# Reshaping a nanobody against a VRR-NUC domain protein

The target was a VRR-NUC domain-containing protein from Bacillota. Its site combined helical segments, β-strands and loops, and presented both acidic and hydrophobic side chains to the binder, a 119-residue nanobody.

Target sequence: MRERDVEQYLKKQIKDRGGKSWKWTSPGVRGVPDQILTLPNGLVVFVEVKEENGRLRPDQQRVLDVLDALNQDTYVVYGKEGVDNLICDLEAWGMFDNGAR

Starting nanobody: QVQLVESGGGLVQAGGSLRLSCAASGIISSISKMGWYRQAPGKERELVAGIYINGDRTYYADSVKGRFTISRDNAKNTVYLQMNSLKPEDTAVYYCAARGNGDPNGYYWGQGTQVTVSS

Predicted starting complex, target first:
């Protein structure tokens, strides 16, 4: 499965749960995460999407470290299984909850 | 590579209070959030309260909102769960958990501490 296919799977899983996944580009800054998730509880999550055997580049790790230091939710997901694990973690922390329990 | 040690569990009467502690050690610079899960007999493990280490963002399950407070002491690498107005339904094994950013499944777990609330 190619990285683009993993990205589309993520977008569908988020949309099905009331959120939206936005492709993020940042002129002048290399290595920003591929996706910004806006979730029904009003919070934002940053996701780097990789195909199953992909690897983080040093610039990607550096940006993730900056976001971590700013108390942002960041994830790196590998393949469809990585997306499924992300969805489970977001569900556990109530990130899709806007009044439903 | 990350070890979590819980303390503070015990037996308490309904309406009472307990304070749980979870001390983290090892390679802790990668931990971004910590939380308390609980599991009662015959029930699934549930996240009760969580906190982001580098901020004041918290999460509480509806069943404990207004009664439980999670806090942290970054100097001691310790999170606390203050449990007030305890009910028999709060009886469970409480587990500390920690996750670094990155891997959605990258949790470390403590051994668990028993909390028993008698009526």
């Amino acid at each position: 499965m190619r990285e683009r296919d993993v990205e589309q799977y993520l977008k569908k899983q988020i949309k099905d749960r009331g959120g939206k996944s936005w492709k993020w580009t940042s002129p002048g800054v290399r290595g920003v995460p591929d996706q910004i998730l806006t979730l029904p509880n009003g919070l934002v999550v940053f996701v780097e999407v990789k195909e199953e055997n992909g690897r983080l580049r040093p610039d990607q790790q550096r940006v993730l470290d900056v976001l971590d230091a700013l108390n942002q939710d960041t994830y790196v997901v590998y393949g469809k299984e990585g997306v499924d694990n992300l969805i489970c973690d977001l569900e556990a922390w109530g990130m899709f909850d806007n009044g439903a329990r | 590579q990350v070890q979590l040690v819980e303390s503070g569990g015990g037996l308490v009467q309904a309406g009472g209070s307990l304070r749980l502690s979870c001390a983290a050690s090892g390679i802790i610079s990668s931990i971004s959030k910590m939380g308390w899960y609980r599991q009662a007999p015959g029930k699934e493990r549930e996240l009760v309260a969580g906190i982001y280490i580098n901020g004041d963002r918290t999460y509480y399950a509806d069943s404990v909102k207004g009664r439980f407070t999670i806090s942290r002491d970054n100097a001691k690498n310790t999170v606390y769960l203050q449990m007030n107005s305890l009910k028999p339904e709060d009886t469970a094994v409480y587990y500390c958990a920690a996750r670094g950013n990155g891997d959605p499944n990258g949790y470390y777990w403590g051994q668990g501490t028993q909390v028993t609330v008698s009526s």

All structures and changes in binding described here were computed, not measured. Residues are numbered sequentially along each chain, not by an antibody scheme. Each step made one or two swaps in the current lead, initially the starting nanobody, and was compared with that lead.

## Step 1: Y107N

Binder Y107, in CDR3, lay against target D89 and hydrogen-bonded to it and to target W93. When introduced into this binder, Y107N greatly impaired predicted binding and was dropped. No reliable binding geometry emerged. Asparagine can hydrogen-bond, but probably lacked the reach and surface of tyrosine.

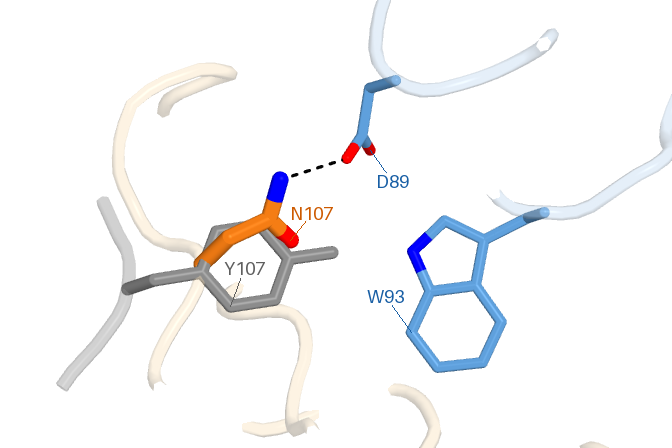
Y107N near target D89 and W93, with the old side chain gray, the new one orange and target residues blue. The close-ups each come from a single predicted structure, whose polar contacts are dashed; the text follows the consensus of the predictions, so the two can differ.

## Step 2: Y52L and G102R

Binder Y52, in CDR2, touched target W93 and hydrogen-bonded to target D73. Binder G102, in CDR3, paired its backbone with those of target T74 and V76. The computed verdict on Y52L with G102R was much worse binding, so neither was kept. The variant could not be placed with confidence. Arginine may have crowded the backbone pairing, but this step could not separate the swaps.

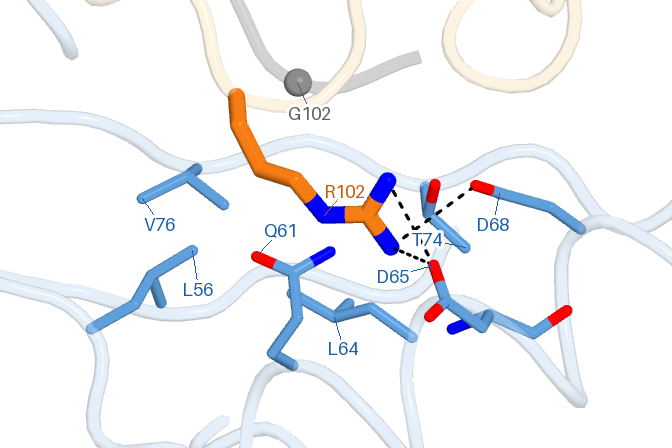
G102R with target residues including D68, T74 and V76.

## Step 3: N101K

In CDR3, binder N101 hydrogen-bonded to target D68 and rested against target T74. For this binder, N101K was predicted to hinder binding and was set aside. Lysine touched target D68 without forming a salt bridge, and binder R99 lost its bonds to target Y75 and D89. Despite new contacts elsewhere, the short amide apparently fitted better than a long cation.

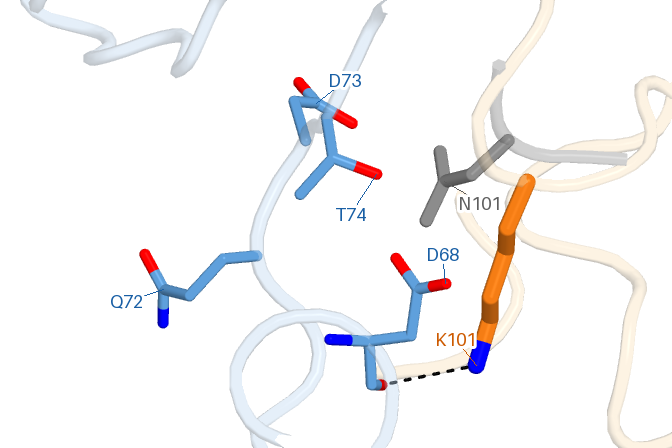
N101K beside target D68, Q72, D73 and T74.

## Step 4: N54D

Binder N54, in CDR2, made a backbone hydrogen bond with target N71. N54D made the binder far inferior to the current lead in predicted binding, and asparagine stayed. The model found no convincing complex. Aspartate preserves size but adds a negative charge, which target D68 and D73 may have repelled.

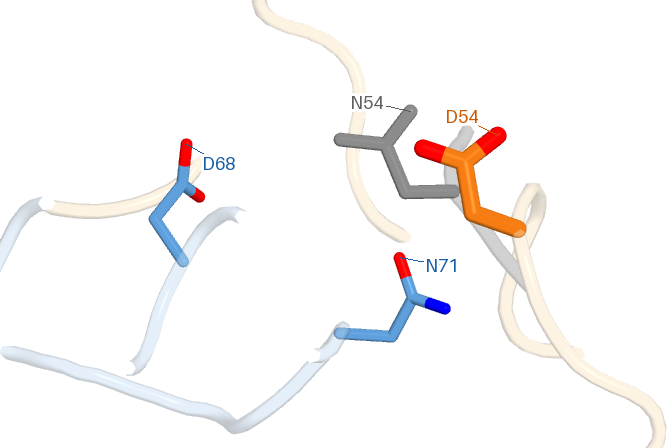
N54D near target D68 and N71.

## Step 5: Y52L and R57Y

In CDR2, binder Y52 contacted target D73 and W93, while binder R57 touched target L43 and formed a salt bridge with target D73. Introduced together, Y52L and R57Y improved predicted binding, and this variant became the current lead.

Binder L52 only grazed target L43 and W93. Binder Y57 settled against target L43 and M95 and hydrogen-bonded to the backbone of target W93, while binder R99 picked up a salt bridge to target D73. Better coverage of the hydrophobic patch may explain the gain, though neither swap can be credited alone. Leucine's acceptance here cast suspicion on G102R in step 2.

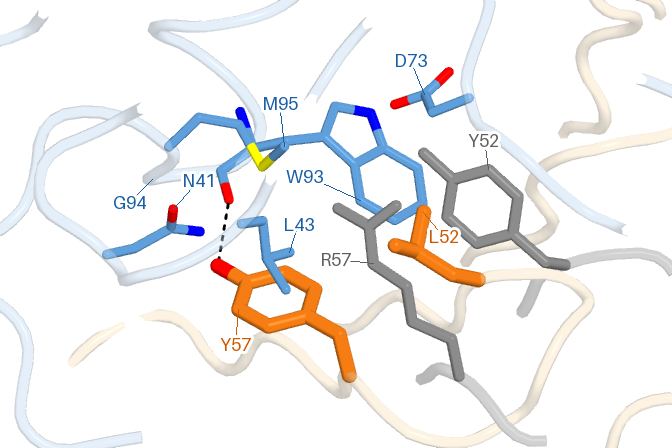
R57Y and Y52L with target L43, D73, W93 and M95.

## Step 6: L52E

Binder L52 sat in light contact with target L43 and W93. The modelled verdict on L52E was sharply worsened binding, and leucine remained. No dependable arrangement of the partners was found. A carboxylate was probably costly to bury between hydrophobic side chains, especially near target D73.

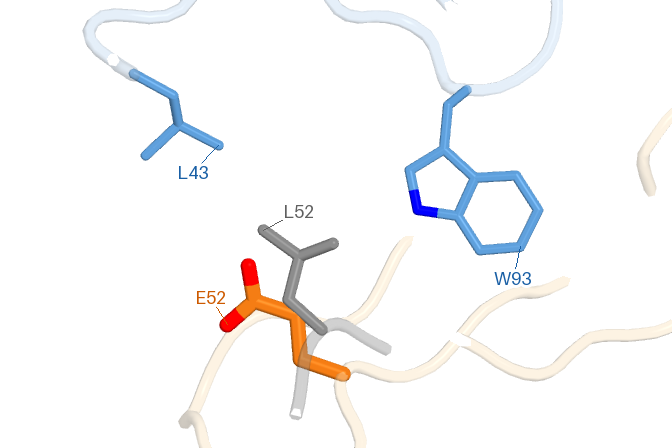
L52E beside target L43 and W93.

## Step 7: Y107F

Binder Y107 still hydrogen-bonded to target D89 and W93. For this binder, Y107F severely hindered predicted binding and was discarded. The complex could no longer be modelled with confidence. Phenylalanine lacks only the hydroxyl, so together with Y107N this suggested a need for a hydrogen-bonding group held at the tip of a ring.

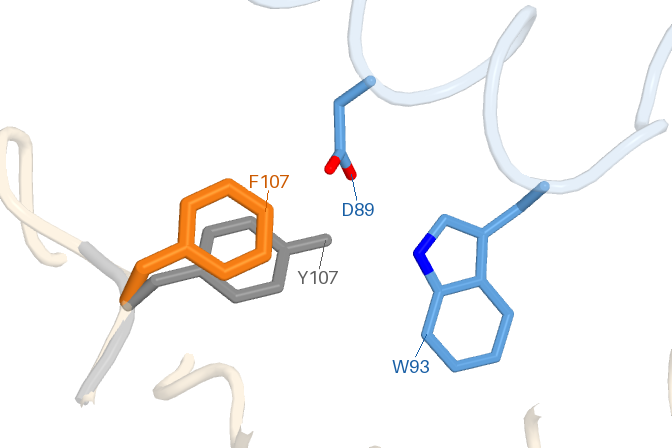
Y107F, laid onto the earlier design's pose, with target D89 and W93.

## Step 8: S32G

Binder S32, in CDR1, just brushed target D73. S32G left the binder about on par with the current lead in expected binding, and was not adopted. Glycine made no lasting contact, and binder R99 and N101 lost some hydrogen bonds at little apparent cost. The serine side chain seemed to contribute little.

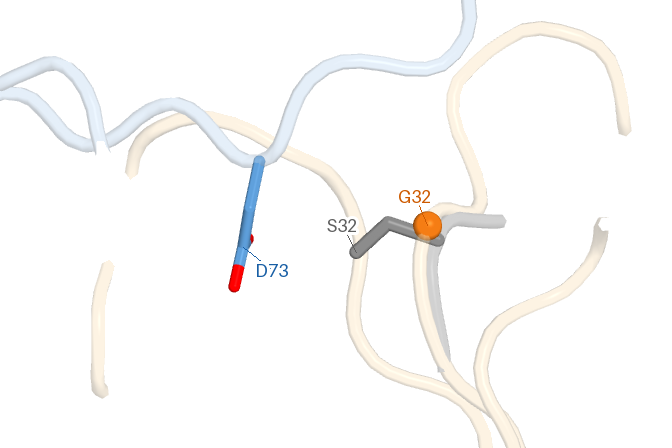
S32G near target D73.

## Step 9: G55S

Binder G55, in CDR2, had no persistent contact with the target. When introduced, G55S improved computed binding and was carried forward. Serine lightly touched target L43, contact with target N71 passed from binder I53 to N54, and binder R99 lost its salt bridge to target D73. These changes did not clearly explain the gain, although serine may have steadied the loop.

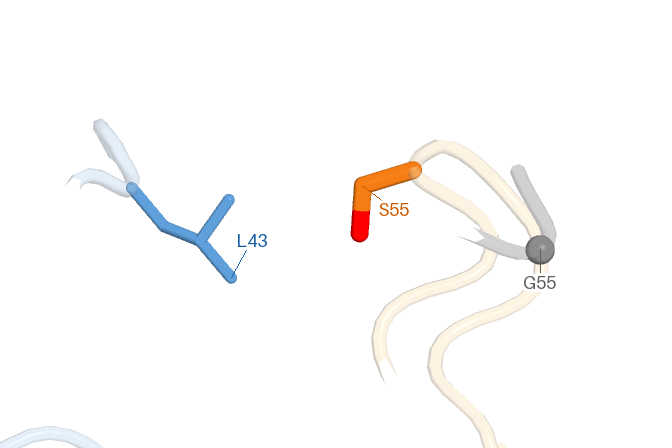
G55S near target L43, with the old binder laid onto the new pose.

## Step 10: Y59H

Binder Y59, in CDR2, lay against target W93 and G94. The predicted verdict on Y59H was roughly steady binding, and the current lead kept tyrosine. Histidine preserved both contacts and added a hydrogen bond to the backbone of target A92. Either flat ring seemed able to cover this surface.

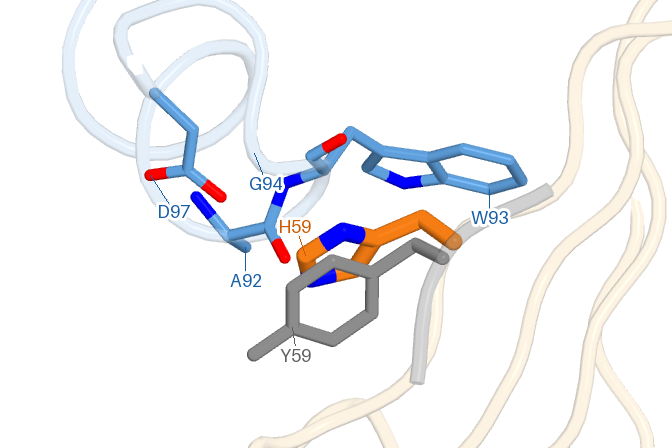
Y59H with target A92, W93 and G94.

## Step 11: R99N

Binder R99, in CDR3, leaned on and hydrogen-bonded to target Y75, and formed a salt bridge with target D89. For this binder, R99N helped predicted binding and joined the current lead.

Asparagine made no lasting target contact, but binder S55 closed in on target L43 and binder N105 gained a hydrogen bond to target N85. The arginine may have cost more in desolvation and lost flexibility than it returned, particularly as binder K33 could also pair with target D89.

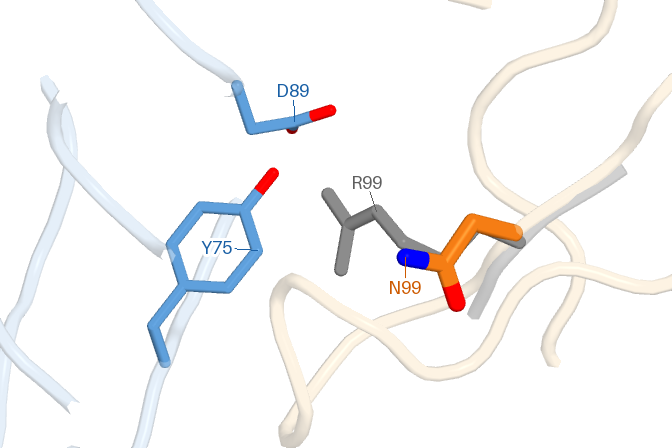
R99N near target Y75 and D89.

## Step 12: Y59R and Y107D

Binder Y59 covered target W93 and G94, and binder Y107 bonded to target D89 and W93. Together, Y59R and Y107D made the binder far inferior to the current lead in modelled binding, and both were dropped. No trustworthy placement was obtained. Aspartate facing target D89 was a plausible cause, given the earlier results at binder position 107, but the effect of Y59R remained unknown.

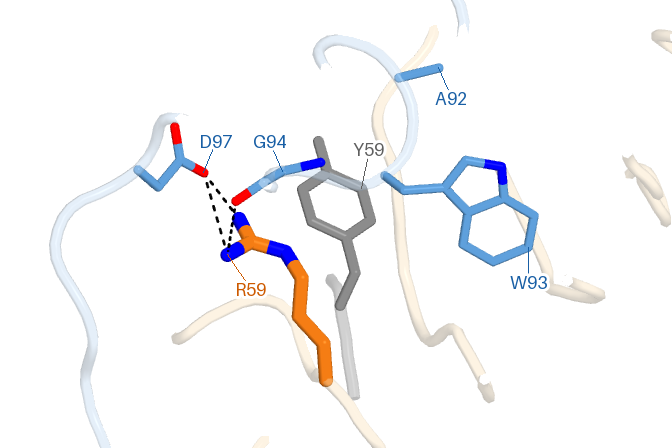
Y59R with target A92, W93, G94 and D97.

## Step 13: Y57P

Binder Y57 by now rested on target N41 and L43 and hydrogen-bonded to the backbone of target G94. When introduced, Y57P greatly impaired predicted binding and was not retained. The model could not settle on a bound position. Proline lacks the reach of either tyrosine or arginine, and may also have distorted the CDR2 backbone.

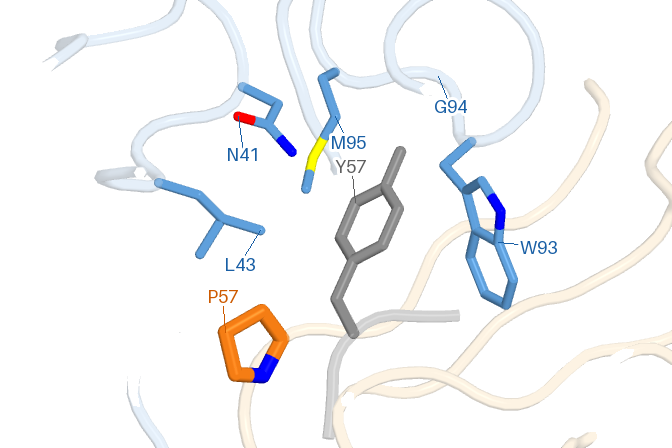
Y57P with target N41, L43 and G94.

## Step 14: G102V

Binder G102 formed backbone hydrogen bonds with target T74 and V76. The computed verdict on G102V was much worse binding, so glycine stayed. Valine touched target V76 and kept that backbone bond, but the bond to target T74 disappeared, as did contacts made by binder S55, N101 and N105. A side chain here probably obstructed the close approach of the backbones, consistent with step 2.

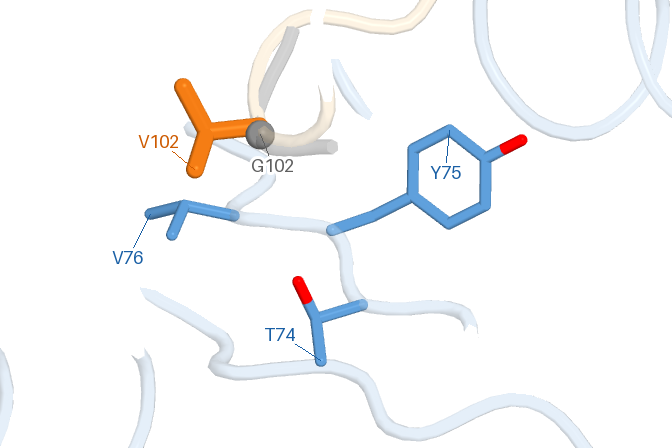
G102V beside target T74, Y75 and V76.

## Step 15: S32Y

Binder S32 made only glancing contact with target D73. For this binder, S32Y strongly hindered predicted binding and was left behind. Tyrosine pressed against target D73, while binder N101 lost its bond to the backbone of target T74 and binder S55 left target L43. Since glycine had been tolerated, the likely problem was bulk.

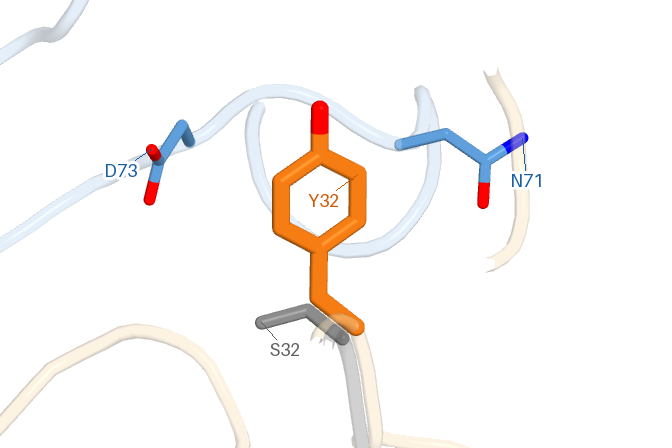
S32Y near target N71 and D73.

## Step 16: L52Q

Binder L52 now nestled against target W93 and M95. L52Q made the binder far inferior to the current lead in expected binding, and leucine was kept. Glutamine touched target W93 but not M95, and binder N54 lost its hydrogen bond to target D73. With L52E, this suggested that the patch disfavored a flexible polar side chain even without a charge.

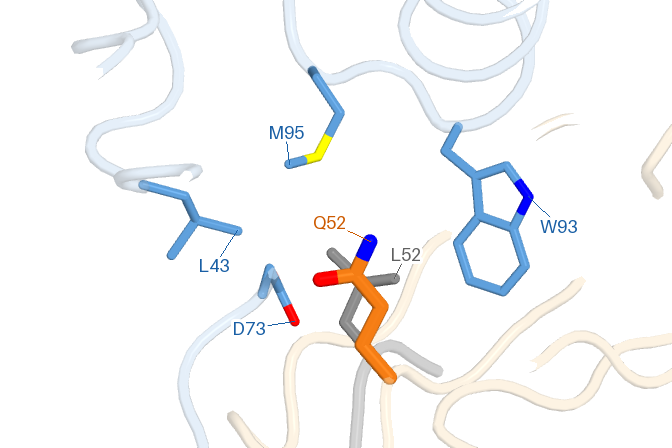
L52Q with target L43, D73, W93 and M95.

## Step 17: P104M

Binder P104, in CDR3, fitted against target Y75, N85 and L86. When introduced, P104M greatly impaired modelled binding and was not taken up. Methionine kept those neighbors and reached target D89, but the CDR2 contacts rearranged, and binder K33 and Y37 lost their hydrogen bonds to target Y75 and W93, respectively. The compact, rigid proline probably kept the whole interface in register.

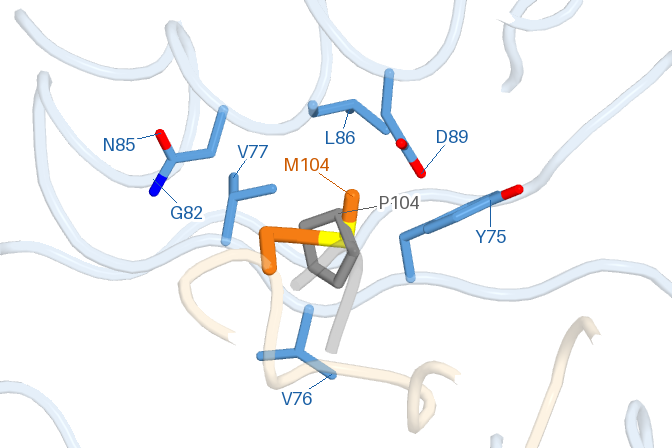
P104M with target Y75, N85, L86 and D89.

## The resulting design

The best design was the lead established in step 11, carrying Y52L, G55S, R57Y and R99N. It was predicted to bind far better than the starting nanobody, with a confidently modelled interface.

Final nanobody: QVQLVESGGGLVQAGGSLRLSCAASGIISSISKMGWYRQAPGKERELVAGILINSDYTYYADSVKGRFTISRDNAKNTVYLQMNSLKPEDTAVYYCAANGNGDPNGYYWGQGTQVTVSS

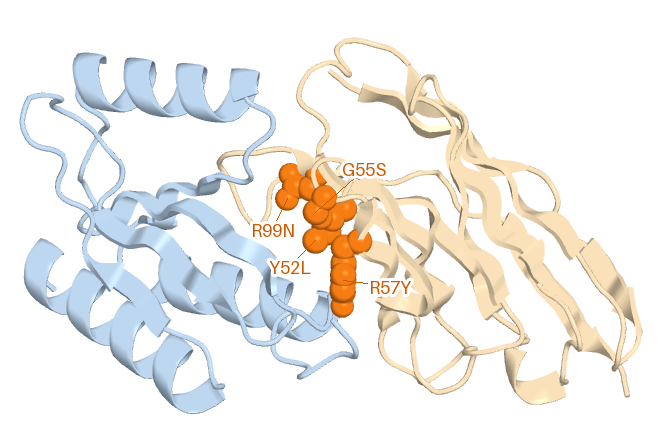
The final complex, with the target pale blue, the binder pale orange and side chains that differ from the start as orange spheres.

## What this target wants from a binder

Along the target strand from T74 to V76, the predictions favored close backbone pairing through glycine at binder position 102. Asparagine at 101 supplied a short link to target D68, and proline at 104 fitted among target Y75, N85 and L86. Larger residues were disfavored at each.

At target D89 and W93, the predictions favored tyrosine at binder position 107, with both ring and hydroxyl. Binder K33, Y37 and L47 also gathered around target W93, though none was varied. Tyrosine and histidine served about equally at binder position 59.

Over target L43, W93 and M95, the favored combination was leucine at binder position 52 with tyrosine at 57, supported by serine at 55. Glutamate or glutamine at 52 and proline at 57 were best avoided.

The predictions also favored a small residue at binder position 32 and asparagine over aspartate at 54. Although the site was acidic, positive charge was not reliably rewarded: neutral asparagine was preferred to arginine at 99 and to lysine at 101.